How can a small helical protein grip a surface crowded with lysines and arginines, with few exposed nonpolar patches? Charged groups pay a price for leaving water, so they need well-placed partners. That is the problem posed by this site on a DNA ligase from Gammaproteobacteria.

Target sequence: MQRKLTQVIFGLLALCSINLVHADASLTAQTTQKPALMLAKPYRSDIELKHYWISEKLDGVRAYWDGTQLISRQGNRFSAPDWFTQGFPKQALDGELWMGRNRFAEVSGAVRRQIPDPAQWQKIRFMVFDSPGETGDFDHRLQALRVLFAQLNSPSIALIEQYKIDDETALMQALDQIIANGGEGLMLHLGSAPYRGIRSDDLLKLKRFSDAEAVVIGHIPGKGKFSGMLGAVLVKMPDGREFKIGSGFSDQQRRHPPAIGSTISYKYQGTTASGLPRFASFFRTRNDF

Starting binder, 63 residues in three helices: DEEYEMFKQLMDDLKDDDPDDYKRKAYEYMLYYFKNRSGLSDDELWERFEEYRERYLEELEKQ

Predicted structure:
Amino acid sequence: MQRKLTQVIFGLLALCSINLVHADASLTAQTTQKPALMLAKPYRSDIELKHYWISEKLDGVRAYWDGTQLISRQGNRFSAPDWFTQGFPKQALDGELWMGRNRFAEVSGAVRRQIPDPAQWQKIRFMVFDSPGETGDFDHRLQALRVLFAQLNSPSIALIEQYKIDDETALMQALDQIIANGGEGLMLHLGSAPYRGIRSDDLLKLKRFSDAEAVVIGHIPGKGKFSGMLGAVLVKMPDGREFKIGSGFSDQQRRHPPAIGSTISYKYQGTTASGLPRFASFFRTRNDF
Amino acid sequence: DEEYEMFKQLMDDLKDDDPDDYKRKAYEYMLYYFKNRSGLSDDELWERFEEYRERYLEELEKQ
Repeated sequence: MQRKLTQVIFGLLALCSINLVHADASLTAQTTQKPALMLAKPYRSDIELKHYWISEKLDGVRAYWDGTQLISRQGNRFSAPDWFTQGFPKQALDGELWMGRNRFAEVSGAVRRQIPDPAQWQKIRFMVFDSPGETGDFDHRLQALRVLFAQLNSPSIALIEQYKIDDETALMQALDQIIANGGEGLMLHLGSAPYRGIRSDDLLKLKRFSDAEAVVIGHIPGKGKFSGMLGAVLVKMPDGREFKIGSGFSDQQRRHPPAIGSTISYKYQGTTASGLPRFASFFRTRNDF
Repeated sequence: DEEYEMFKQLMDDLKDDDPDDYKRKAYEYMLYYFKNRSGLSDDELWERFEEYRERYLEELEKQ
């Protein structure tokens, strides 16, 4: 059993790669493959919150329902079981294939399979947050969605709850509650926004990131397009542990990097079991004067 | 080696799907699949991921 399980896990990684190739081949007859999807920018504190709808940022796989098929952000068809989409409306919907909080890897693996596993798909819901083909602004599109979903009878699809928070302190408290319960963050959708398949301020994402300071103790040279410039800084944390920061630098900062001995601030997302920052990104030098 | 080529394909696939967050997603995918397979600690998996990520980004810039 352990040998078969190990071979299955290793084979799943290989199948995942092969399955994406086969998915691309199945769509070769289409000339325009990518759906024009609304994309988010980071939250800014200078917005008027009363004009935005708030929802949980779901950590799953983005999917576009065209009225007949579920399509990935890259234009590939998901191989969902026929029963999963039974009862879906015949209109375009924008949403997230989701298994609940902290299950991104499982849902990603499930939806990438060319031959769907019905047991995995039973754990998935298509969580809808917009209707690209509906006319009007998001206030009106949301109301149309609420009417539509009041009449739907499918366990595989749901409308994401949208609500209002008009105070930034309350917004951050809501964010903290989502994070404390294993969620990723919040989405903010401008009520007056048309549906536009671009990245704009009409859709904002609010995530918790951590920040900290560390002392630069070394420079690591860049390669390729960064030849002759900084690749990464080696930094020391207040507790003496060391790690590298290789992202978050402008080209000018790579040419004129933070000095060895200087204190820098960085942003990160979670830590290793031993407490090292994950995904650290340079933010600024504290002592720039 | 063969393990890195599988990692490279995973990164390519996730980058196509979510260019804004594919690195975190790739790590969580690795963690999910290796957590039940081996005795590797989270720190050991993170170190392996960082080595492969650095190599991946370097190779991507040479294209």

All structures and binding effects here are computed, not measured. Swaps are made in the binder, and each mutant is built on and compared with the running best. Residues belong to the binder unless marked as the target's.

## Mutant 1

Tyr32 rests against target Ala105 and Glu106, and Glu61 against target Lys225. What do Y32T and E61D do?

Result: The pair is predicted to weaken binding and is dropped. No reliable pose emerges; the shorter side chains may fall short of their partners.

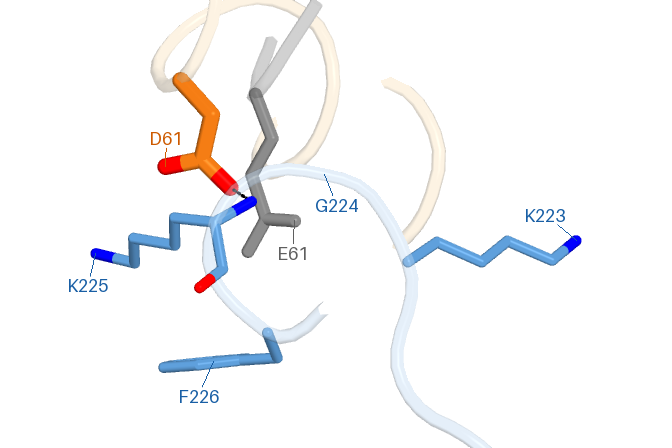
E61D beside target Lys223 to Phe226, with the old side chain gray, the new one orange and target residues blue. Dashes in these pictures mark polar contacts in a single prediction; the text follows the consensus of the predictions, so the two can differ.

## Mutant 2

What follows from D17F and E54Q, where Asp17 grazes target Arg73 and Glu54 forms a salt bridge with target Lys244?

Result: Binding is predicted to weaken, so neither is kept. The pose is uncertain, but removing acids near basic residues plausibly costs attraction.

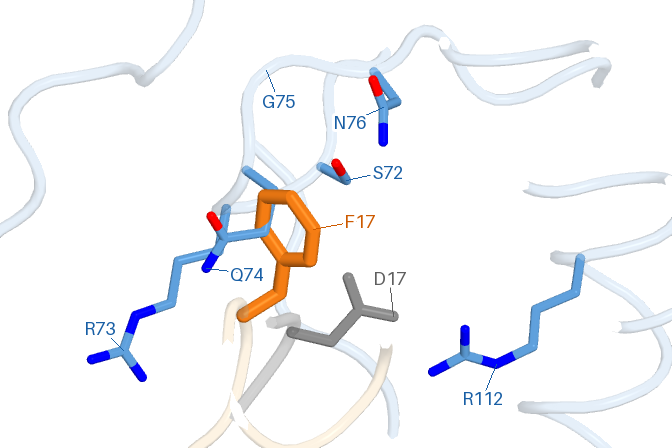
D17F laid onto the earlier pose, near target Arg73, Gln74 and Arg112.

## Mutant 3

In the first loop, Pro19 brushes target Arg73 and Asp20 pairs with target Arg199. How do P19V and D20E fare?

Result: They are predicted to be tolerated, but are not adopted. Glu20 loses the salt bridge as the binder shifts, while Asp17 gains one with target Arg73, perhaps compensating.

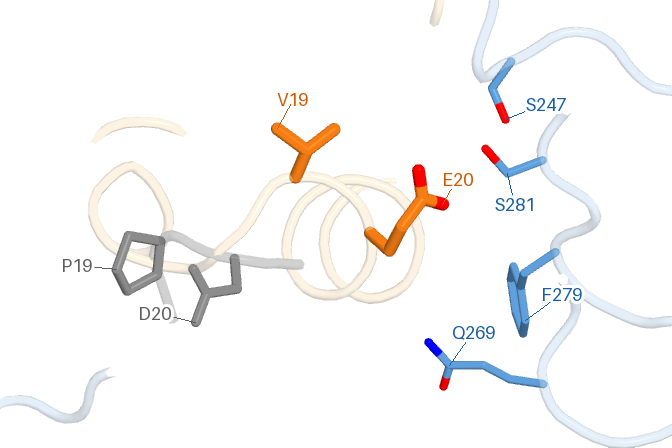
D20E and P19V near target Ser247, Gln269, Phe279 and Ser281, with the old binder laid onto the new pose.

## Mutant 4

Tyr27 lies against target Arg278 and Phe279, while Glu28 sits near the like-charged target Asp59. What about Y27H and E28L?

Result: This pair is predicted to be damaging and is discarded. No dependable pose is found; losing tyrosine's packing may outweigh any relief of repulsion.

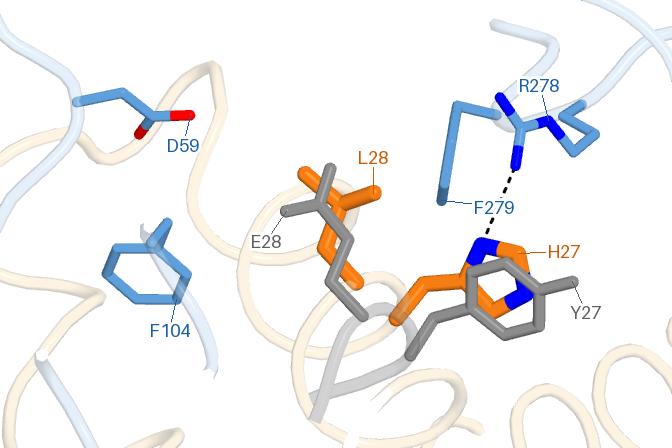
Y27H and E28L with target Asp59, Phe104, Arg278 and Phe279.

## Mutant 5

Asp17 and Asp18 skim target Arg73, and Tyr27 meets target Arg278 and Phe279. What happens with D17N, D18G and Y27F?

Result: Predicted binding weakens sharply, and the swaps are dropped. Without a trustworthy pose, the lost charges, glycine's flexibility and the missing hydroxyl all remain suspects.

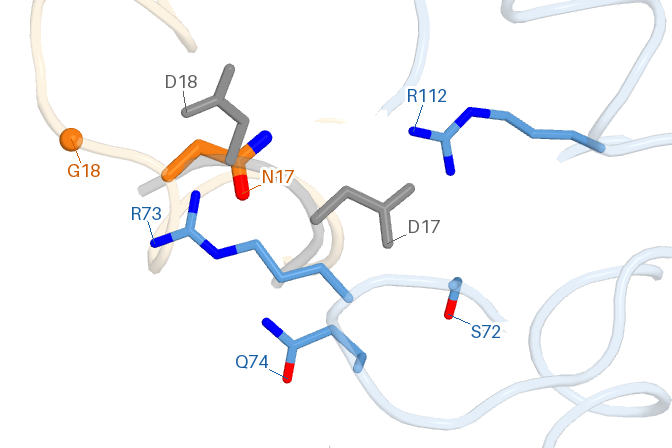
D17N and D18G laid onto the earlier pose, near target Arg73, Gln74 and Arg112.

## Mutant 6

What do K25Y, D42Q, D43P and E54D bring? Lys25 touches target Phe104, Asp42 grazes target Ala273 and Arg278, Asp43 hydrogen-bonds to target Thr272 through Ser274, and Glu54 pairs with target Lys244.

Result: The set is predicted to weaken binding and is left behind. Its placement is unclear, though proline could disturb the third helix and tyrosine may not fit lysine's space.

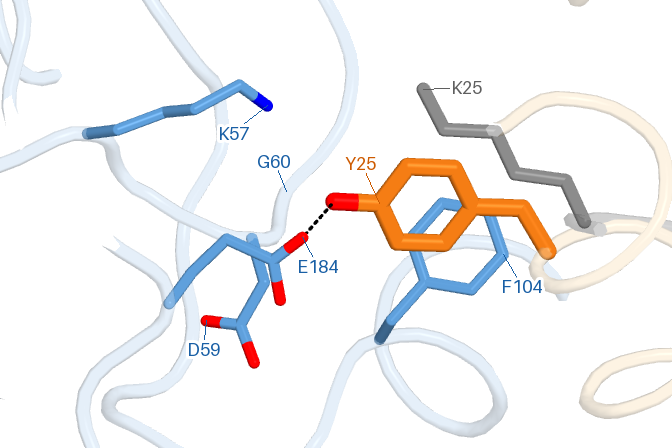
K25Y among target Lys57, Asp59, Phe104 and Glu184.

## Mutant 7

Leu14 contacts target Phe104, Pro19 brushes target Arg73, Tyr29 covers target Ala105, Ser108 and Gly109, and Phe34 has no steady partner. How do L14F, P19G, Y29L and F34Y compare?

Result: Predicted binding is essentially unchanged, so the running best stands. In a shifted pose, Phe14 still meets target Phe104, and Leu29 reaches target Ala105, Ser108 and Arg112. Both positions seem to accept different nonpolar shapes.

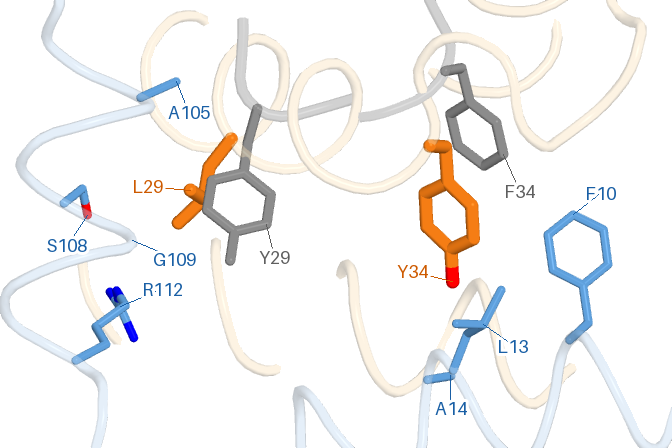
Y29L and F34Y with target residues including Ala105, Ser108, Gly109 and Arg112.

## Mutant 8

What comes of D13W, Y33W, D43E and F49L? Asp13 skims target Arg112, Tyr33 skims target Gly109, Asp43 bonds to target Thr272 through Ser274, and Phe49 leans on target Phe279.

Result: They are predicted to be damaging and are not kept. The pose is unresolved; two bulky tryptophans or the loss of an aromatic contact could be responsible.

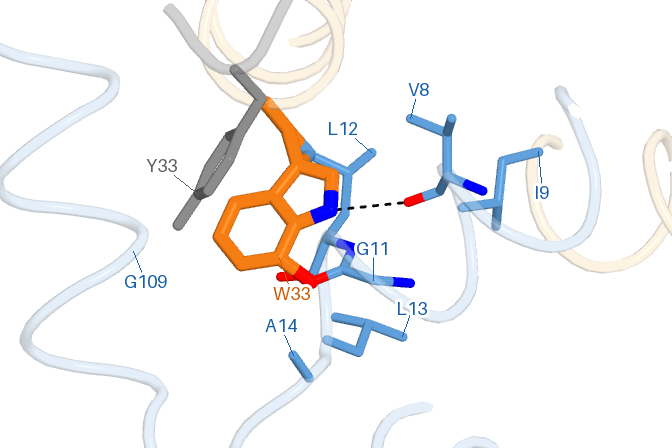
Y33W near target Ile9, Leu12, Leu13 and Gly109.

## Mutant 9

Leu10 lacks a steady contact, Asp17 grazes target Arg73, Asp20 pairs with target Arg199, and Asp43 bonds to target Thr272 through Ser274. What about L10V, D17E, D20E and D43E?

Result: The combination is predicted to be tolerated, without displacing the running best. As the binder moves, Val10 meets target Arg112, Glu17 bridges target Arg62 and Arg73, and Glu20 pairs with target Lys205. Lost hydrogen bonds at position 43, and Glu17's nearness to target Glu96, may cancel these gains.

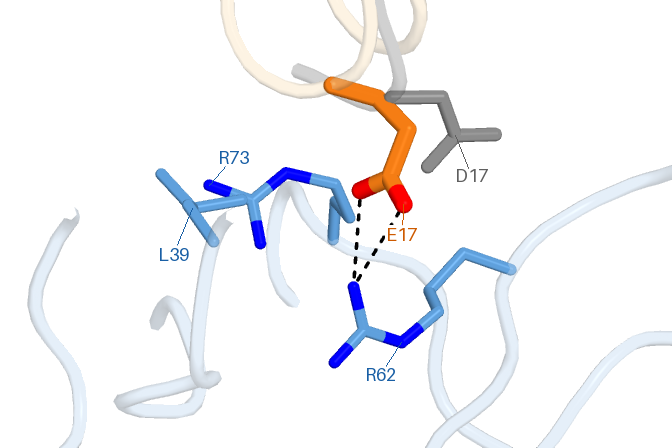
D17E with target Leu39, Arg62 and Arg73, the old binder laid onto the new pose.

## Mutant 10

What do Q9H and Y33L change, given that Gln9 has no steady partner and Tyr33 only brushes target Gly109?

Result: The predicted effect is neutral, and neither is retained. The pose shifts, but neither new side chain holds a target contact, which may explain the indifference.

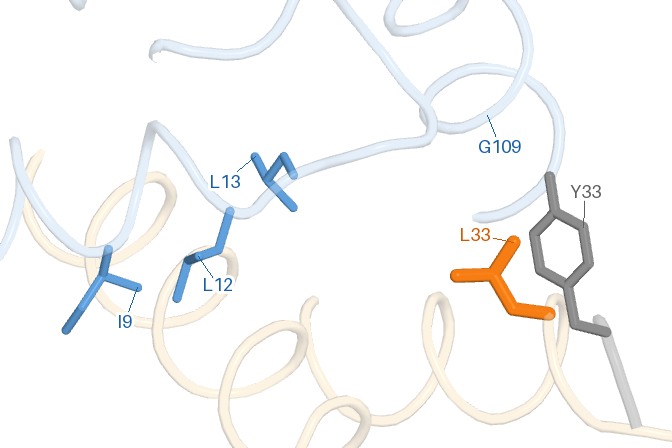
Y33L beside target Ile9, Leu12, Leu13 and Gly109.

## Mutant 11

Lys15 makes no lasting contact, and Glu61 rests on target Lys225. How do K15V and E61A fare?

Result: They are predicted to strengthen binding, giving a new running best. Val15 has no steady partner and Ala61 only grazes target Gly224 and Lys225, but the binder resettles, with Asp16 bridging target Lys34 and Arg73. Removing a lysine may help the first helix approach this basic surface, although neither swap is tested alone.

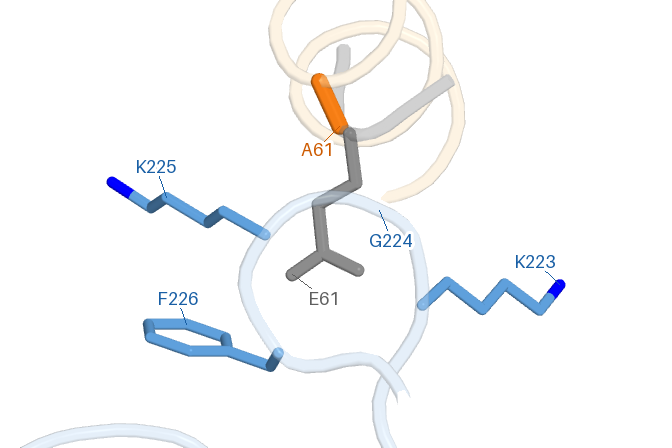
E61A beside target Lys223 to Phe226.

## Mutant 12

What follows from L10V, K23Q, Y29F and D43E? Leu10 now skims target Phe104, Ser108 and Arg112; Lys23 bonds to target Ser247 and Ala280 and touches target Phe279; Tyr29 meets target Ser108; and Asp43 bonds to target Ser274.

Result: The set is predicted to be advantageous, and all four carry forward. Val10 lies against target Arg112, Phe29 against target Ala105 and Ser108, and Gln23 keeps target Ser247 and Phe279, while Glu43 lets go. Since L10V and D43E also appeared in neutral mutant 9, the gain may owe more to shedding charge at 23 or a hydroxyl at 29, though the backgrounds differ.

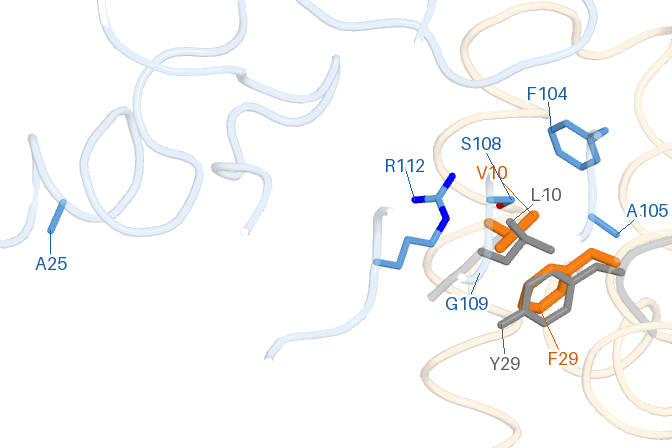
Y29F and L10V near target Phe104, Ala105, Ser108 and Arg112.

## Mutant 13

Asp17 now pairs with target Arg73 and bonds through its backbone to target Arg199. Pro19 brushes target Arg199, and Asp20 target Gly248 and Ser281. What do D17E, P19V and D20E do?

Result: Binding is predicted to weaken greatly, so they are rejected. Glu17 bridges target Arg62 and Arg73, and Glu20 target Lys205, yet the pose shifts and Asp13 loses target Arg73 and Gln74. Each swap appeared earlier in a tolerated mutant, so the harm probably depends on combination or background.

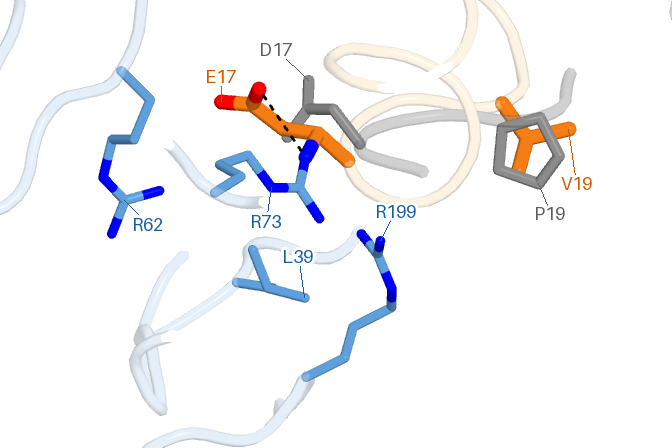
D17E and P19V with target Leu39, Arg62, Arg73 and Arg199.

## Mutant 14

How do D17W, P19Q, Y32N and A61Q compare? Asp17 holds target Arg73 and Arg199, Pro19 grazes the latter, Tyr32 covers target Ala105 and Glu106, and Ala61 sits against target Gly224 and Lys225.

Result: The mutant is predicted to be severely damaging and is set aside. Trp17 has no steady contact, Asn32 keeps only target Ala105, and both glutamines touch lightly. The lost salt bridge and reduced packing are likely contributors.

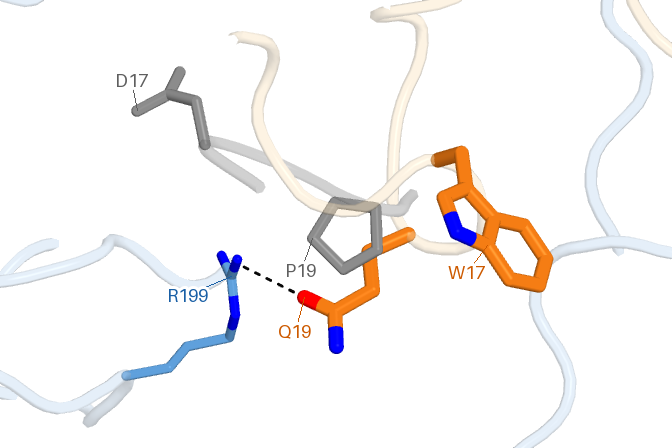
D17W and P19Q near target Arg199, with the old binder laid onto the new pose.

## Mutant 15

Gln9 skims target Arg112, Ser38 has no steady partner, and Trp46 presses on target Arg278 and Phe279. What happens with Q9S, S38Y and W46L?

Result: Together they are predicted to strengthen binding, and this becomes the running best. Ser9 hydrogen-bonds to target Arg112 through side chain and backbone, Tyr38 stays unengaged, and Leu46 retains only light contact. Elsewhere, Val10 gains target Phe104 and Tyr33 gains target Glu106 and Gly109, suggesting that closer seating along that target helix outweighs the lost tryptophan packing.

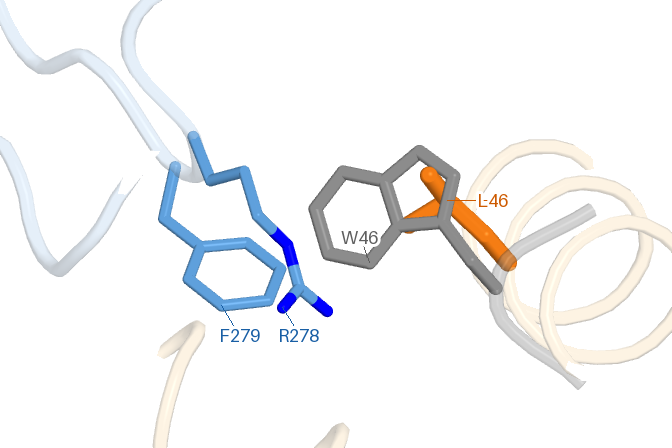
W46L beside target Arg278 and Phe279.

## Mutant 16

Neither Pro19 nor Tyr56 now contacts the target steadily. What do P19V and Y56W bring?

Result: Predicted binding weakens markedly, and both are dropped. Val19 merely grazes target Ser281 and Trp56 finds no partner, so their contacts do not explain it. The effect may be indirect: the binder shifts, Asp13 loses target Arg73 and Gln74, and Leu14 leaves target Phe104.

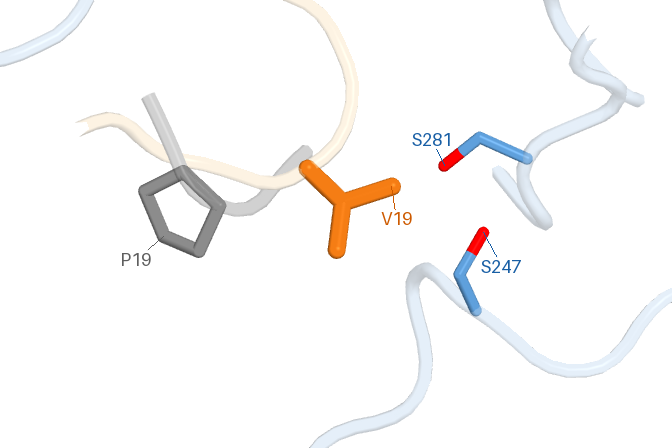
P19V near target Ser247 and Ser281.

## Mutant 17

What comes of S9Y, D21W, Y33S and R37W? Ser9 bonds to target Arg112, Asp21 to target Lys207 and Gln269, and Tyr33 meets target Glu106 and Gly109; Arg37 has no steady contact.

Result: These swaps are predicted to be highly damaging and are not kept. No credible pose remains, plausibly because three sets of polar contacts are disrupted together.

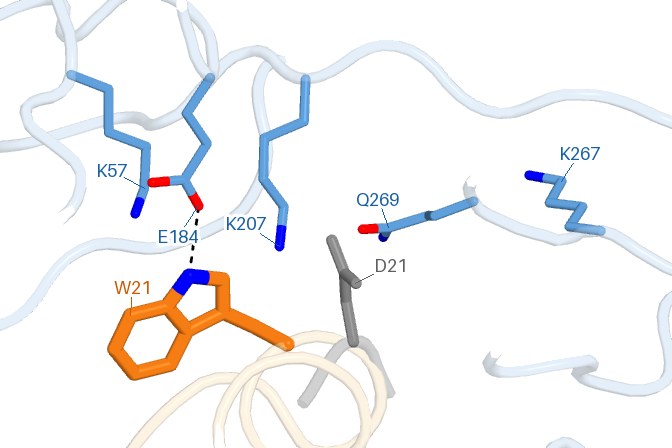
D21W among target Lys57, Glu184, Lys207, Lys267 and Gln269.

## What does this target want from a binder?

The overall best is mutant 15, carrying Q9S, L10V, K15V, K23Q, Y29F, S38Y, D43E, W46L and E61A. It is predicted to bind far better than the starting design, with a confidently modelled interface.

Its sequence: DEEYEMFKSVMDDLVDDDPDDYQRKAYEFMLYYFKNRYGLSDEELLERFEEYRERYLEELAKQ

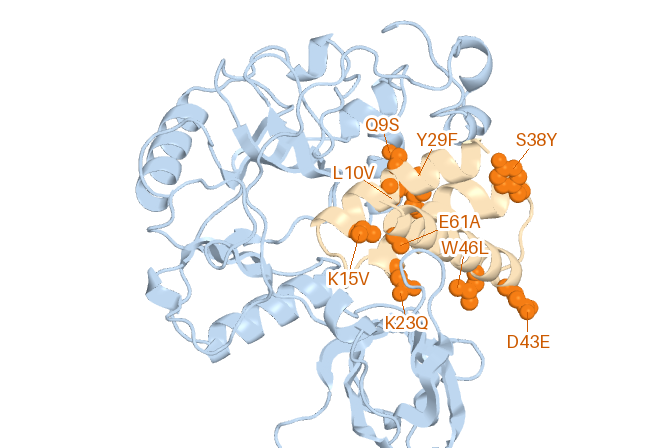
The final complex, with the target pale blue, the binder pale orange and side chains that differ from the start as orange spheres.

The predictions favor short acids along the first helix and loop: Asp13 for target Arg112 and Gln74, Asp16 and Asp17 for target Arg73, and Asp18 and Asp21 for target Lys207. Neutral hydrogen-bonding side chains suit positions 9 and 23, facing target Arg112 and Ser247.

They also favor packing on two patches. Nonpolar Val10 and Leu14 and aromatic Phe29, Tyr32 and Tyr33 cover the target helix from Phe104 to Arg112, while Tyr27 and Phe49 meet target Phe279. A large ring at 46 and hydrogen bonds from 43 appear dispensable.

Because swaps always came in groups, individual blame is tentative. Still, the predictions argue against removing the acids at 17 and 21, replacing the tyrosines at 27 and 32, or altering the loop around Pro19 once the neighboring acids have found their partners.